# Minibinder design against a Desulfovibrionaceae toxin

The target was a toxin from Desulfovibrionaceae.

Target sequence: MTPEQLANSYLAALWDGILPVNPIKFANAIGLQVIPEESLQGCNRSGEYREGVIAFNPGHHSNRTRFTVAHELGHHALQHGPSARETHSFGYSWKEQQANEFAASLIMPREAITQLLSEGVTNLNDMARSFGVSPRAMEIRLERLGYL

Starting binder: RKLTRKQRERLRRRAARQRARELGLPPAAARNVVVADSAIEYMLYLGDGDDDDFSDGDSLEAAQARLEERLRRRQ

Structure prediction before any mutation:
Amino acid sequence: MTPEQLANSYLAALWDGILPVNPIKFANAIGLQVIPEESLQGCNRSGEYREGVIAFNPGHHSNRTRFTVAHELGHHALQHGPSARETHSFGYSWKEQQANEFAASLIMPREAITQLLSEGVTNLNDMARSFGVSPRAMEIRLERLGYL
Amino acid sequence: RKLTRKQRERLRRRAARQRARELGLPPAAARNVVVADSAIEYMLYLGDGDDDDFSDGDSLEAAQARLEERLRRRQ
């Protein structure tokens, strides 16, 4: 199962259909706690996945937190285990690429993008606001889906 | 769509500094940390590309025009 297919299974099972997608609801629904962690702010780290917990940086904007929580949920859903001890040469490894794909697919679902486009919502800034992401994040997603 | 070399290098240095902190290395060691494309992609998804260094030849206006062209072709 690809990261997108897995994200789609989460959406099919748990999503209420309301944009922006709230990955905290998905994490809570499968028994993970999502908590703010001040120590992440001190070192300017965005998030961490560990033993039933997703921690996020409370000093970051909601757009950042949305992707961060989805990314860490991706590590859980993809059964990556604790990633804090990945090797230095692989710290940004295949596992990170997979978690990025999961997160992007979860918070910017292909089906929701298709629906917005069919309704005539084609302004990139408007789409980005609908998904709660930056315009650049929206561009990357659209490129990956073949729209750019 | 594509980062300039300066933008990519800036994000790479930021990622390297963050990774060095996570590994407990001194700040000077960050220049020796390998940063993969997935880390750059993660930072872009977070919005770390919205400062003045992001004004290269691939503007939001150009991306908007490309989207509209692609939608015409699919119809």

All structures and changes in binding described here came from a model that scored predicted interfaces, and none was measured.

## 1. Q64L and R70W

With Q64L and R70W, predicted affinity fell sharply against the reference, the best design so far and here the starting binder. In helix 4, Q64 had hydrogen-bonded to the target backbone at T122 and L124, and R70 at G146 and L148. The mutant could not be placed reliably, perhaps because leucine cannot make such bonds and tryptophan lacks arginine's flexible reach.

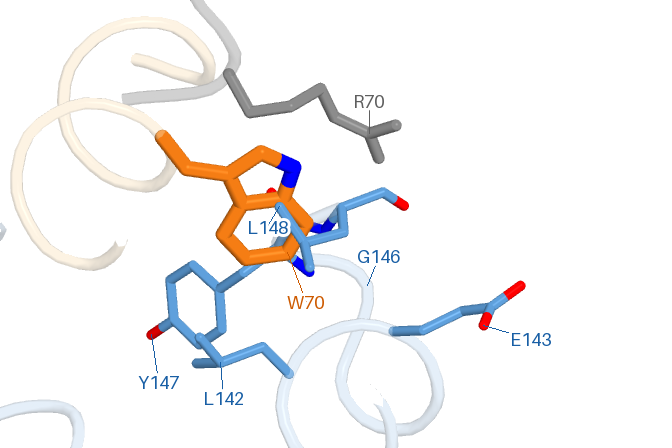
R70W near target G146, Y147 and L148, overlaid on the earlier pose, with the old side chain gray, the new one orange and target residues blue. Each close-up shows one of several predicted models, with close polar atoms joined by dashes; a bond that most other predictions lack is treated as absent in the text.

## 2. A36N and L67Q

A36N with L67Q was expected to reduce affinity greatly. Loop residue A36 had rested against the target's Y92, while L67 in helix 4 lay among its L124, Y147 and L148. No dependable pose emerged. An amide would suit that hydrophobic patch poorly, although N36 may have contributed too.

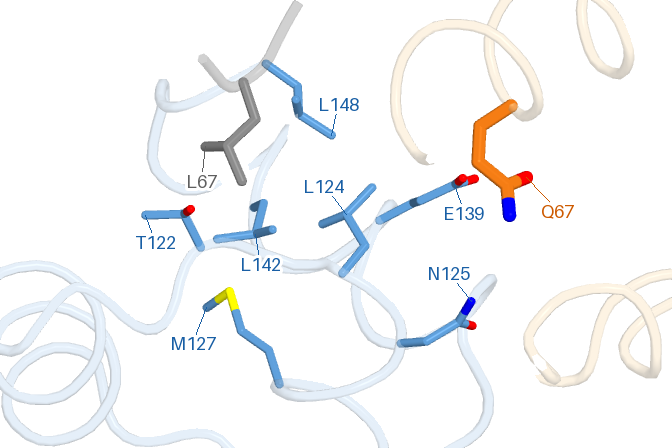
L67Q, overlaid on the earlier pose, near target L124, L142 and L148.

## 3. L23Y, E41A and R74M

The mutant carrying L23Y, E41A and R74M was far inferior by the score, and its placement was uncertain. L23 in helix 1 had only grazed the target's H88. E41 in helix 3, however, had hydrogen-bonded to target N100 and formed a salt bridge with R144, and R74 in helix 4 had bonded to the backbone of target G146. Removing those polar groups seemed the likelier cause.

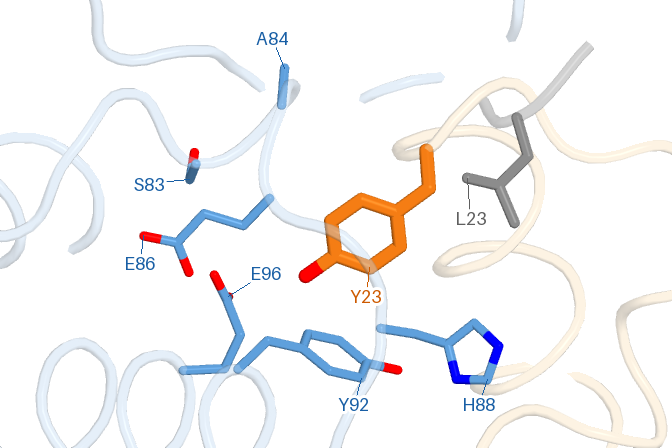
L23Y near target E86, H88 and Y92.

## 4. R1M, A36D and Y42L

R1M, A36D and Y42L together improved predicted binding, and this mutant became the reference. At the binder's N-terminus, a salt bridge to target E143 gave way to a backbone hydrogen bond with it and nonpolar contact with I140. D36 traded contact with target Y92 for a hydrogen bond to S93. In helix 3, L42 kept the tyrosine's contacts with target F67 and H71 but lost its bond to T68, which was apparently dispensable. No single replacement could be credited.

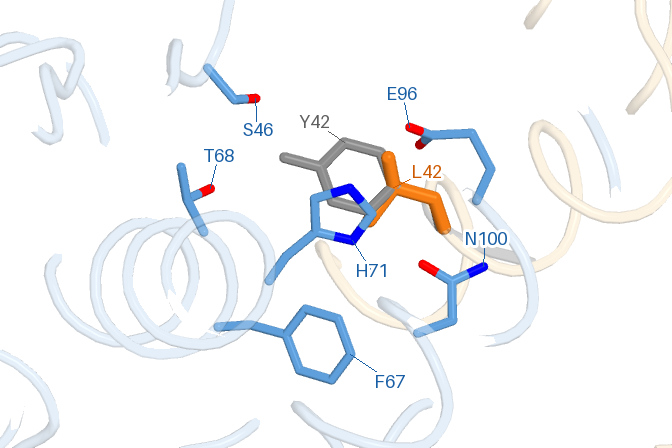
Y42L beside target F67, T68 and H71.

## 5. R19K, D58H and A63V

Predicted affinity rose with R19K, D58H and A63V, and all were carried into the new reference. Loop residue D58 had sat close to the target's E139, like charge against like. Histidine removed that likely repulsion and made a backbone hydrogen bond with target R136. In helix 4, V63 kept contact with target E139 and also reached L148, while K19 in helix 1 merely brushed target H88. The gain came despite helix 4 losing some packing against target L124 and Y147.

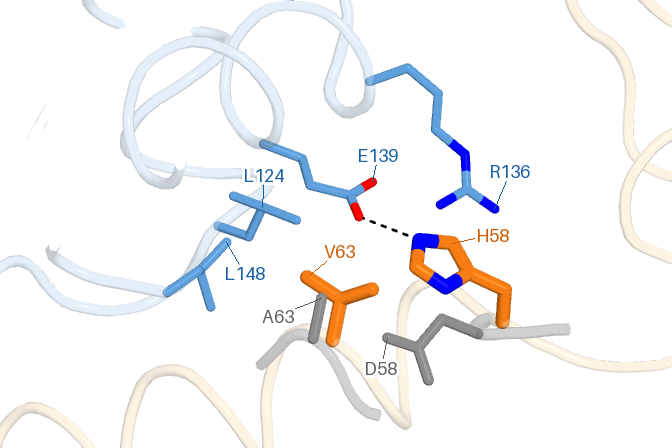
A63V and D58H with target L124, R136, E139 and L148.

## 6. M1R, K19R and H58D

Restoring starting residues through M1R, K19R and H58D was predicted to weaken binding. M1 had lain against the target's E139 and I140 and bonded to E143, whereas R1 hardly reached E143. D58 lost the backbone bond to target R136, and position 19 remained peripheral. The losses at binder positions 1 and 58 offered the most plausible explanation.

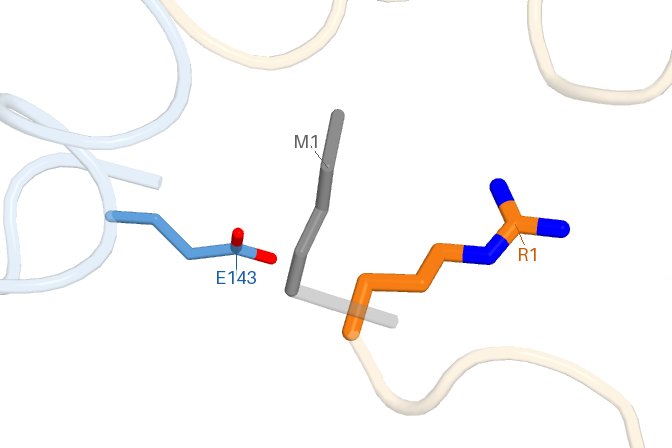
M1R near target E143, with the old binder overlaid on the new pose.

## 7. E22Y, H58R and R74S

Predicted binding was reduced by E22Y, H58R and R74S. Y22 in helix 1 added a hydrogen bond to the target's R45, and R58 added salt bridges to its E139 and E143. But S74 gave up the arginine's contacts with target G146 and Y147, and binder M1 lost its bond to E143. The new polar pairs may have been worth less than these losses, since pairing charges near solvent often yields little.

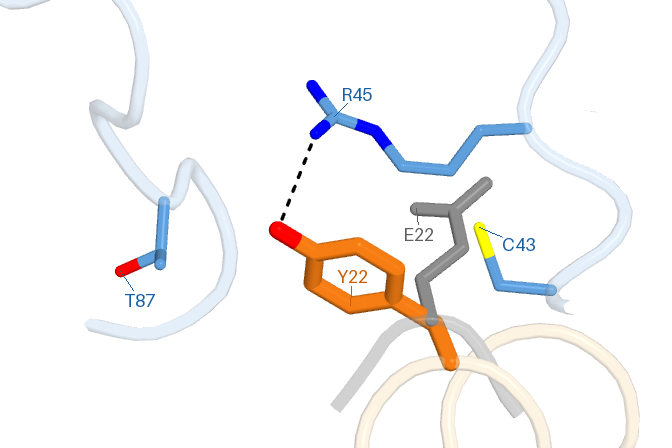
E22Y with target C43, R45 and T87.

## 8. K2S, R21L and L44R

K2S, R21L and L44R made the mutant markedly inferior by the score. Near the N-terminus, S2 lost only a marginal contact with target E143, and L21 in helix 1 still met target C43 while adding R45. R44 in helix 3 stayed against target I140 and gained a salt bridge to E143. These contacts did not explain the drop, though holding a charge beside isoleucine may have been costly.

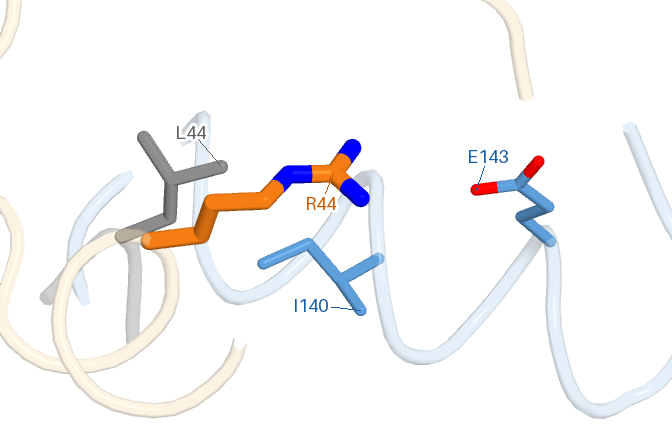
L44R next to target I140 and E143.

## 9. L42M, L60Y and L67M

Predicted affinity fell steeply with L42M, L60Y and L67M. M42 retained the contacts with the target's F67 and H71, and M67 extended from its Y147 and L148 to T122 and L142. Y60 in helix 4, however, met target L124 instead of P135 and R136, and binder H58 lost its bond to R136. The larger ring may have unsettled this region, and flexible methionines can cost more to immobilize than leucines.

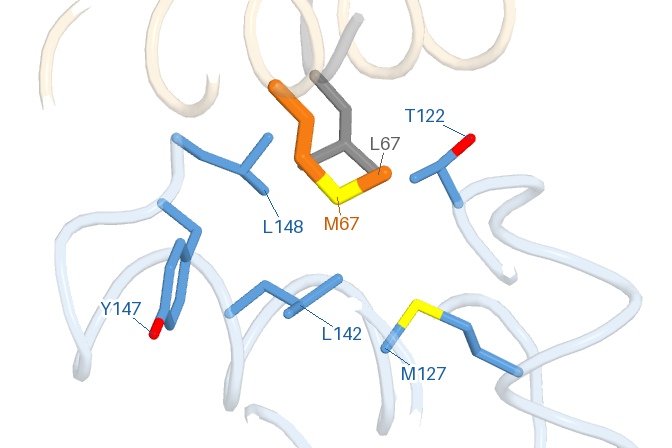
L67M among target T122, L142, Y147 and L148.

## 10. D36A, E41P and L42Y

D36A, E41P and L42Y were predicted to weaken binding severely, and the model found no convincing arrangement of the complex. D36 had been only lightly touching the target's S93, and L42 had lain against its F67 and H71. Alanine and tyrosine had both been accommodated in the starting binder, so proline was the main suspect. It removed the carboxylate that engaged target N100 and R144 and could have distorted helix 3.

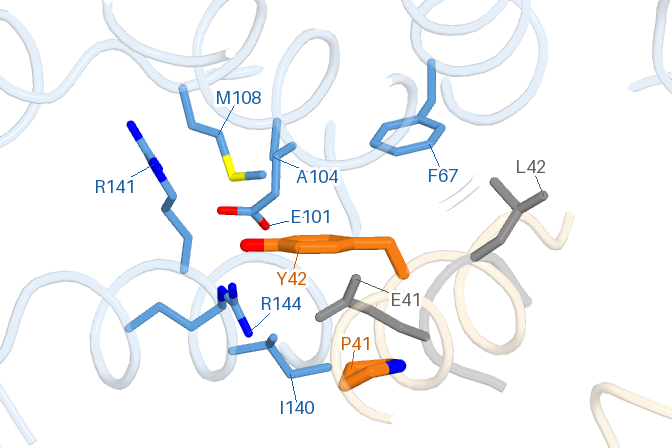
L42Y and E41P with target F67, A104, I140 and R144.

## 11. D51E and R66E

D51E with R66E was expected to enhance affinity substantially, and the pair entered the reference. Loop residue D51 had made no lasting contact, but the longer glutamate formed a salt bridge with the target's R136. In helix 4, E66 settled against target L148, which arginine had only skimmed. Binder L44 also gained a backbone hydrogen bond with target S134. Better reach toward R136 was an attractive explanation, but neither replacement was tested alone.

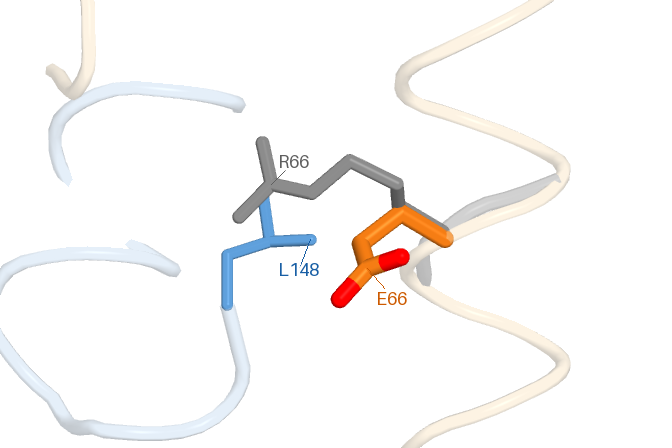
R66E beside target L148.

## 12. M1R, D36A and L42Y

The reversions M1R, D36A and L42Y left predicted binding much reduced. R1 contacted the target's E143 in place of I140, A36 lost the hydrogen bond to its S93, and Y42 regained the bond to its T68. Binder Q18 made new bonds to the target backbone at C43 and N44, but the links from L44 to target S134 and from E51 and H58 to R136 disappeared. This again favored M1, D36 and L42 as a set.

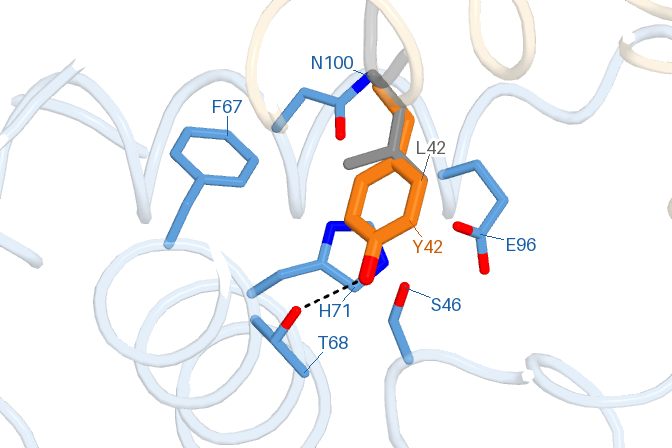
L42Y with target S46, F67, T68 and H71.

## 13. H58E and V63D

With H58E and V63D, the mutant was far inferior by the score. H58 had been hydrogen-bonding to the target's R136 and E139, whereas E58 held no stable contact. D63 still touched target L148 and E139 but brought a negative charge close to the latter. Binder E51 also lost its salt bridge. Repulsion around E139 was a reasonable inference, consistent with the earlier results for aspartate at binder position 58.

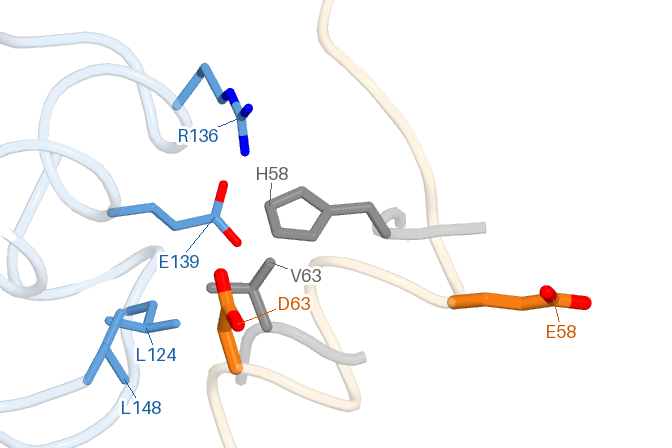
V63D and H58E near target R136, E139 and L148.

## 14. K19W, S59W and L60Q

Predicted affinity dropped considerably with K19W, S59W and L60Q. The tryptophans turned marginal positions into broad contacts: W19 with the target's R85, E86, S89 and F90, and loop residue W59 with its L124, P135, R136 and E139. Q60 bonded to target N125 and stayed against P135, but left R136. Meanwhile binder D36, L44 and E51 lost their polar links to S93, S134 and R136. The added bulk may have shifted the binder out of a better fit.

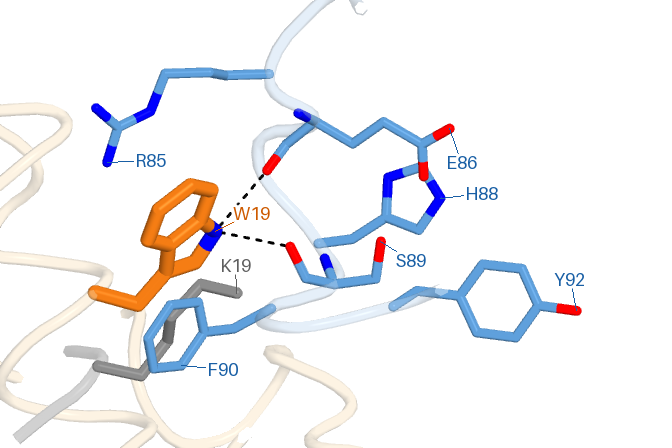
K19W among target R85, E86, S89 and F90.

## 15. R21Y, E22L and E66R

R21Y, E22L and E66R were expected to reduce affinity strongly. In helix 1, R21 and E22 had rested against the target's N44 and R45, but Y21 only grazed its E37 and L22 found no steady partner. R66 still contacted target L148, while the bonds from binder L44 to S134 and H58 to E139 vanished. Either the disengagement of helix 1 or the charge reversal at position 66 could have been responsible.

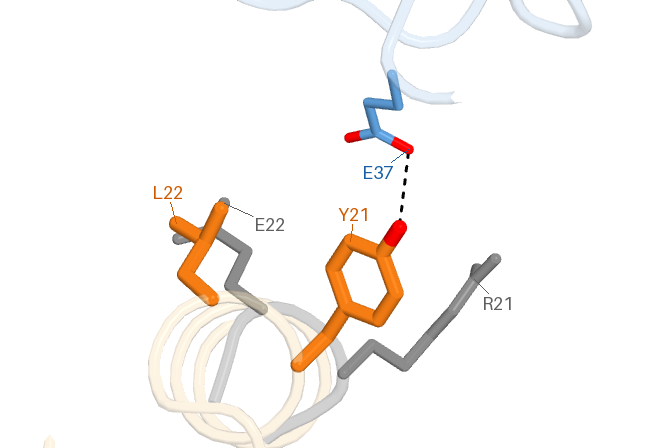
R21Y and E22L with target E37, the old binder overlaid on the new pose.

## 16. E41I, L42I and L46F

E41I, L42I and L46F, all in helix 3, greatly reduced predicted binding and left the pose unresolved. E41 had engaged the target's N100, I140 and R144, L42 its F67 and H71, and L46 its R64 and F67. Isoleucine could not reproduce the glutamate's polar bonds, and β-branching or a larger ring may have disturbed the fit around F67.

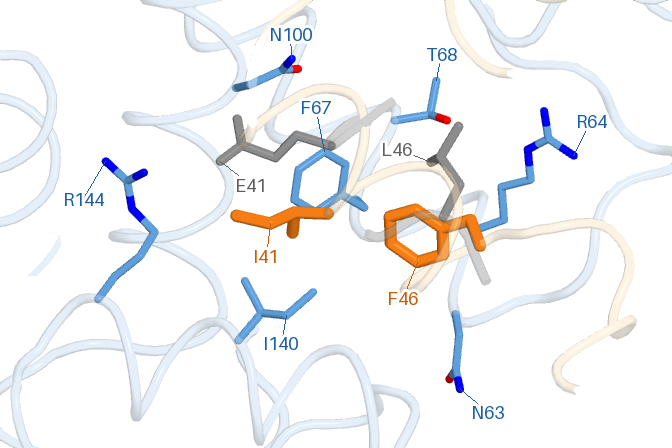
L46F and E41I with target R64, F67, N100 and R144.

## 17. D48E, Q64W and E66F

D48E, Q64W and E66F produced a large fall in predicted affinity, with no trustworthy pose. Loop residue D48 had formed a salt bridge with the target's R64, Q64 had bonded to its backbone at T122 and L124, and E66 had lain against its L148. Since D48E preserved the charge, the aromatic replacements seemed more suspect, particularly with position 64 losing its amide as in mutant 1.

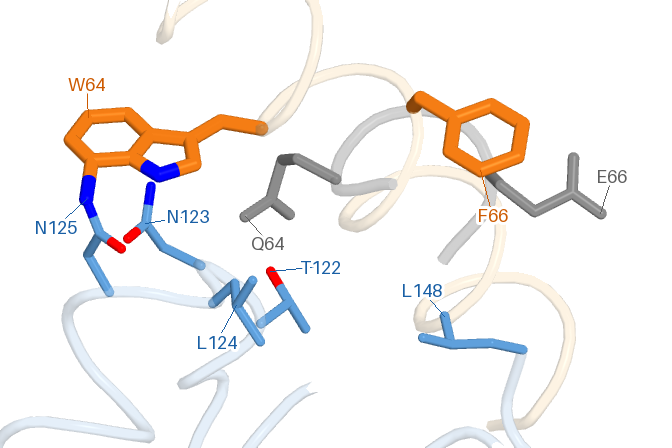
Q64W and E66F near target T122, N123, L124 and L148.

## What the predictions favored

The best design overall was mutant 11, which carried R1M, R19K, A36D, Y42L, D51E, D58H, A63V and R66E. It was far superior to the starting binder by the score, and its interface was modelled with confidence.

Final binder: MKLTRKQRERLRRRAARQKARELGLPPAAARNVVVDDSAIELMLYLGDGDEDDFSDGHSLEAVQAELEERLRRRQ

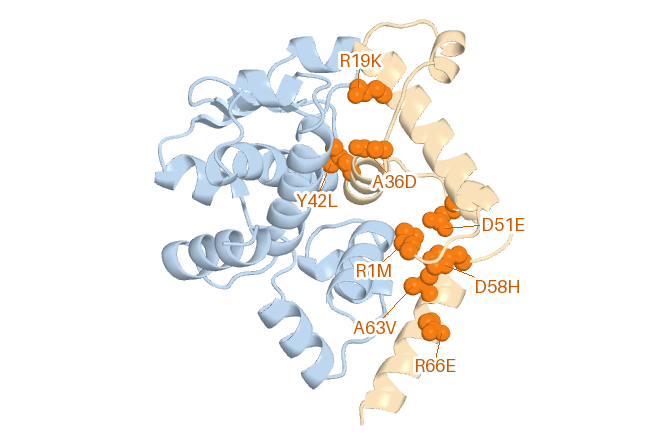
The final complex, with the target pale blue, the binder pale orange and side chains that differ from the start shown as orange spheres.

Because replacements always came in groups, the preferences at single positions remained inferences. The predictions favored a hydrophobic face on helix 3, with L42 and L46 against the target's F67, L44 against its I140, and the unvaried Y45 spanning its F67, A104, M108 and I140. Beside them, E41 supplied a carboxylate for target N100 and R144, and every mutant lacking it lost a reliable pose.

On helix 4, the favored design placed aliphatic L60, V63, L67 and L71 along the target surface running from P135 to Y147 and L148. Q64, R70 and R74 provided long polar side chains for the target backbone at T122, L124, G146 and L148, and glutamate was favored at 66. In the loops, the favored pairings were binder D36 with target S93, D48 with R64, E51 with R136, H58 with R136 and E139, and M1 with I140.

The predictions argued against acidic residues at binder positions 58 and 63 near target E139, polar replacements for the interface leucines, and removal of the side chains that bonded to the target backbone. Extra aromatic bulk and new salt bridges were not rewarded when established contacts were lost along the way.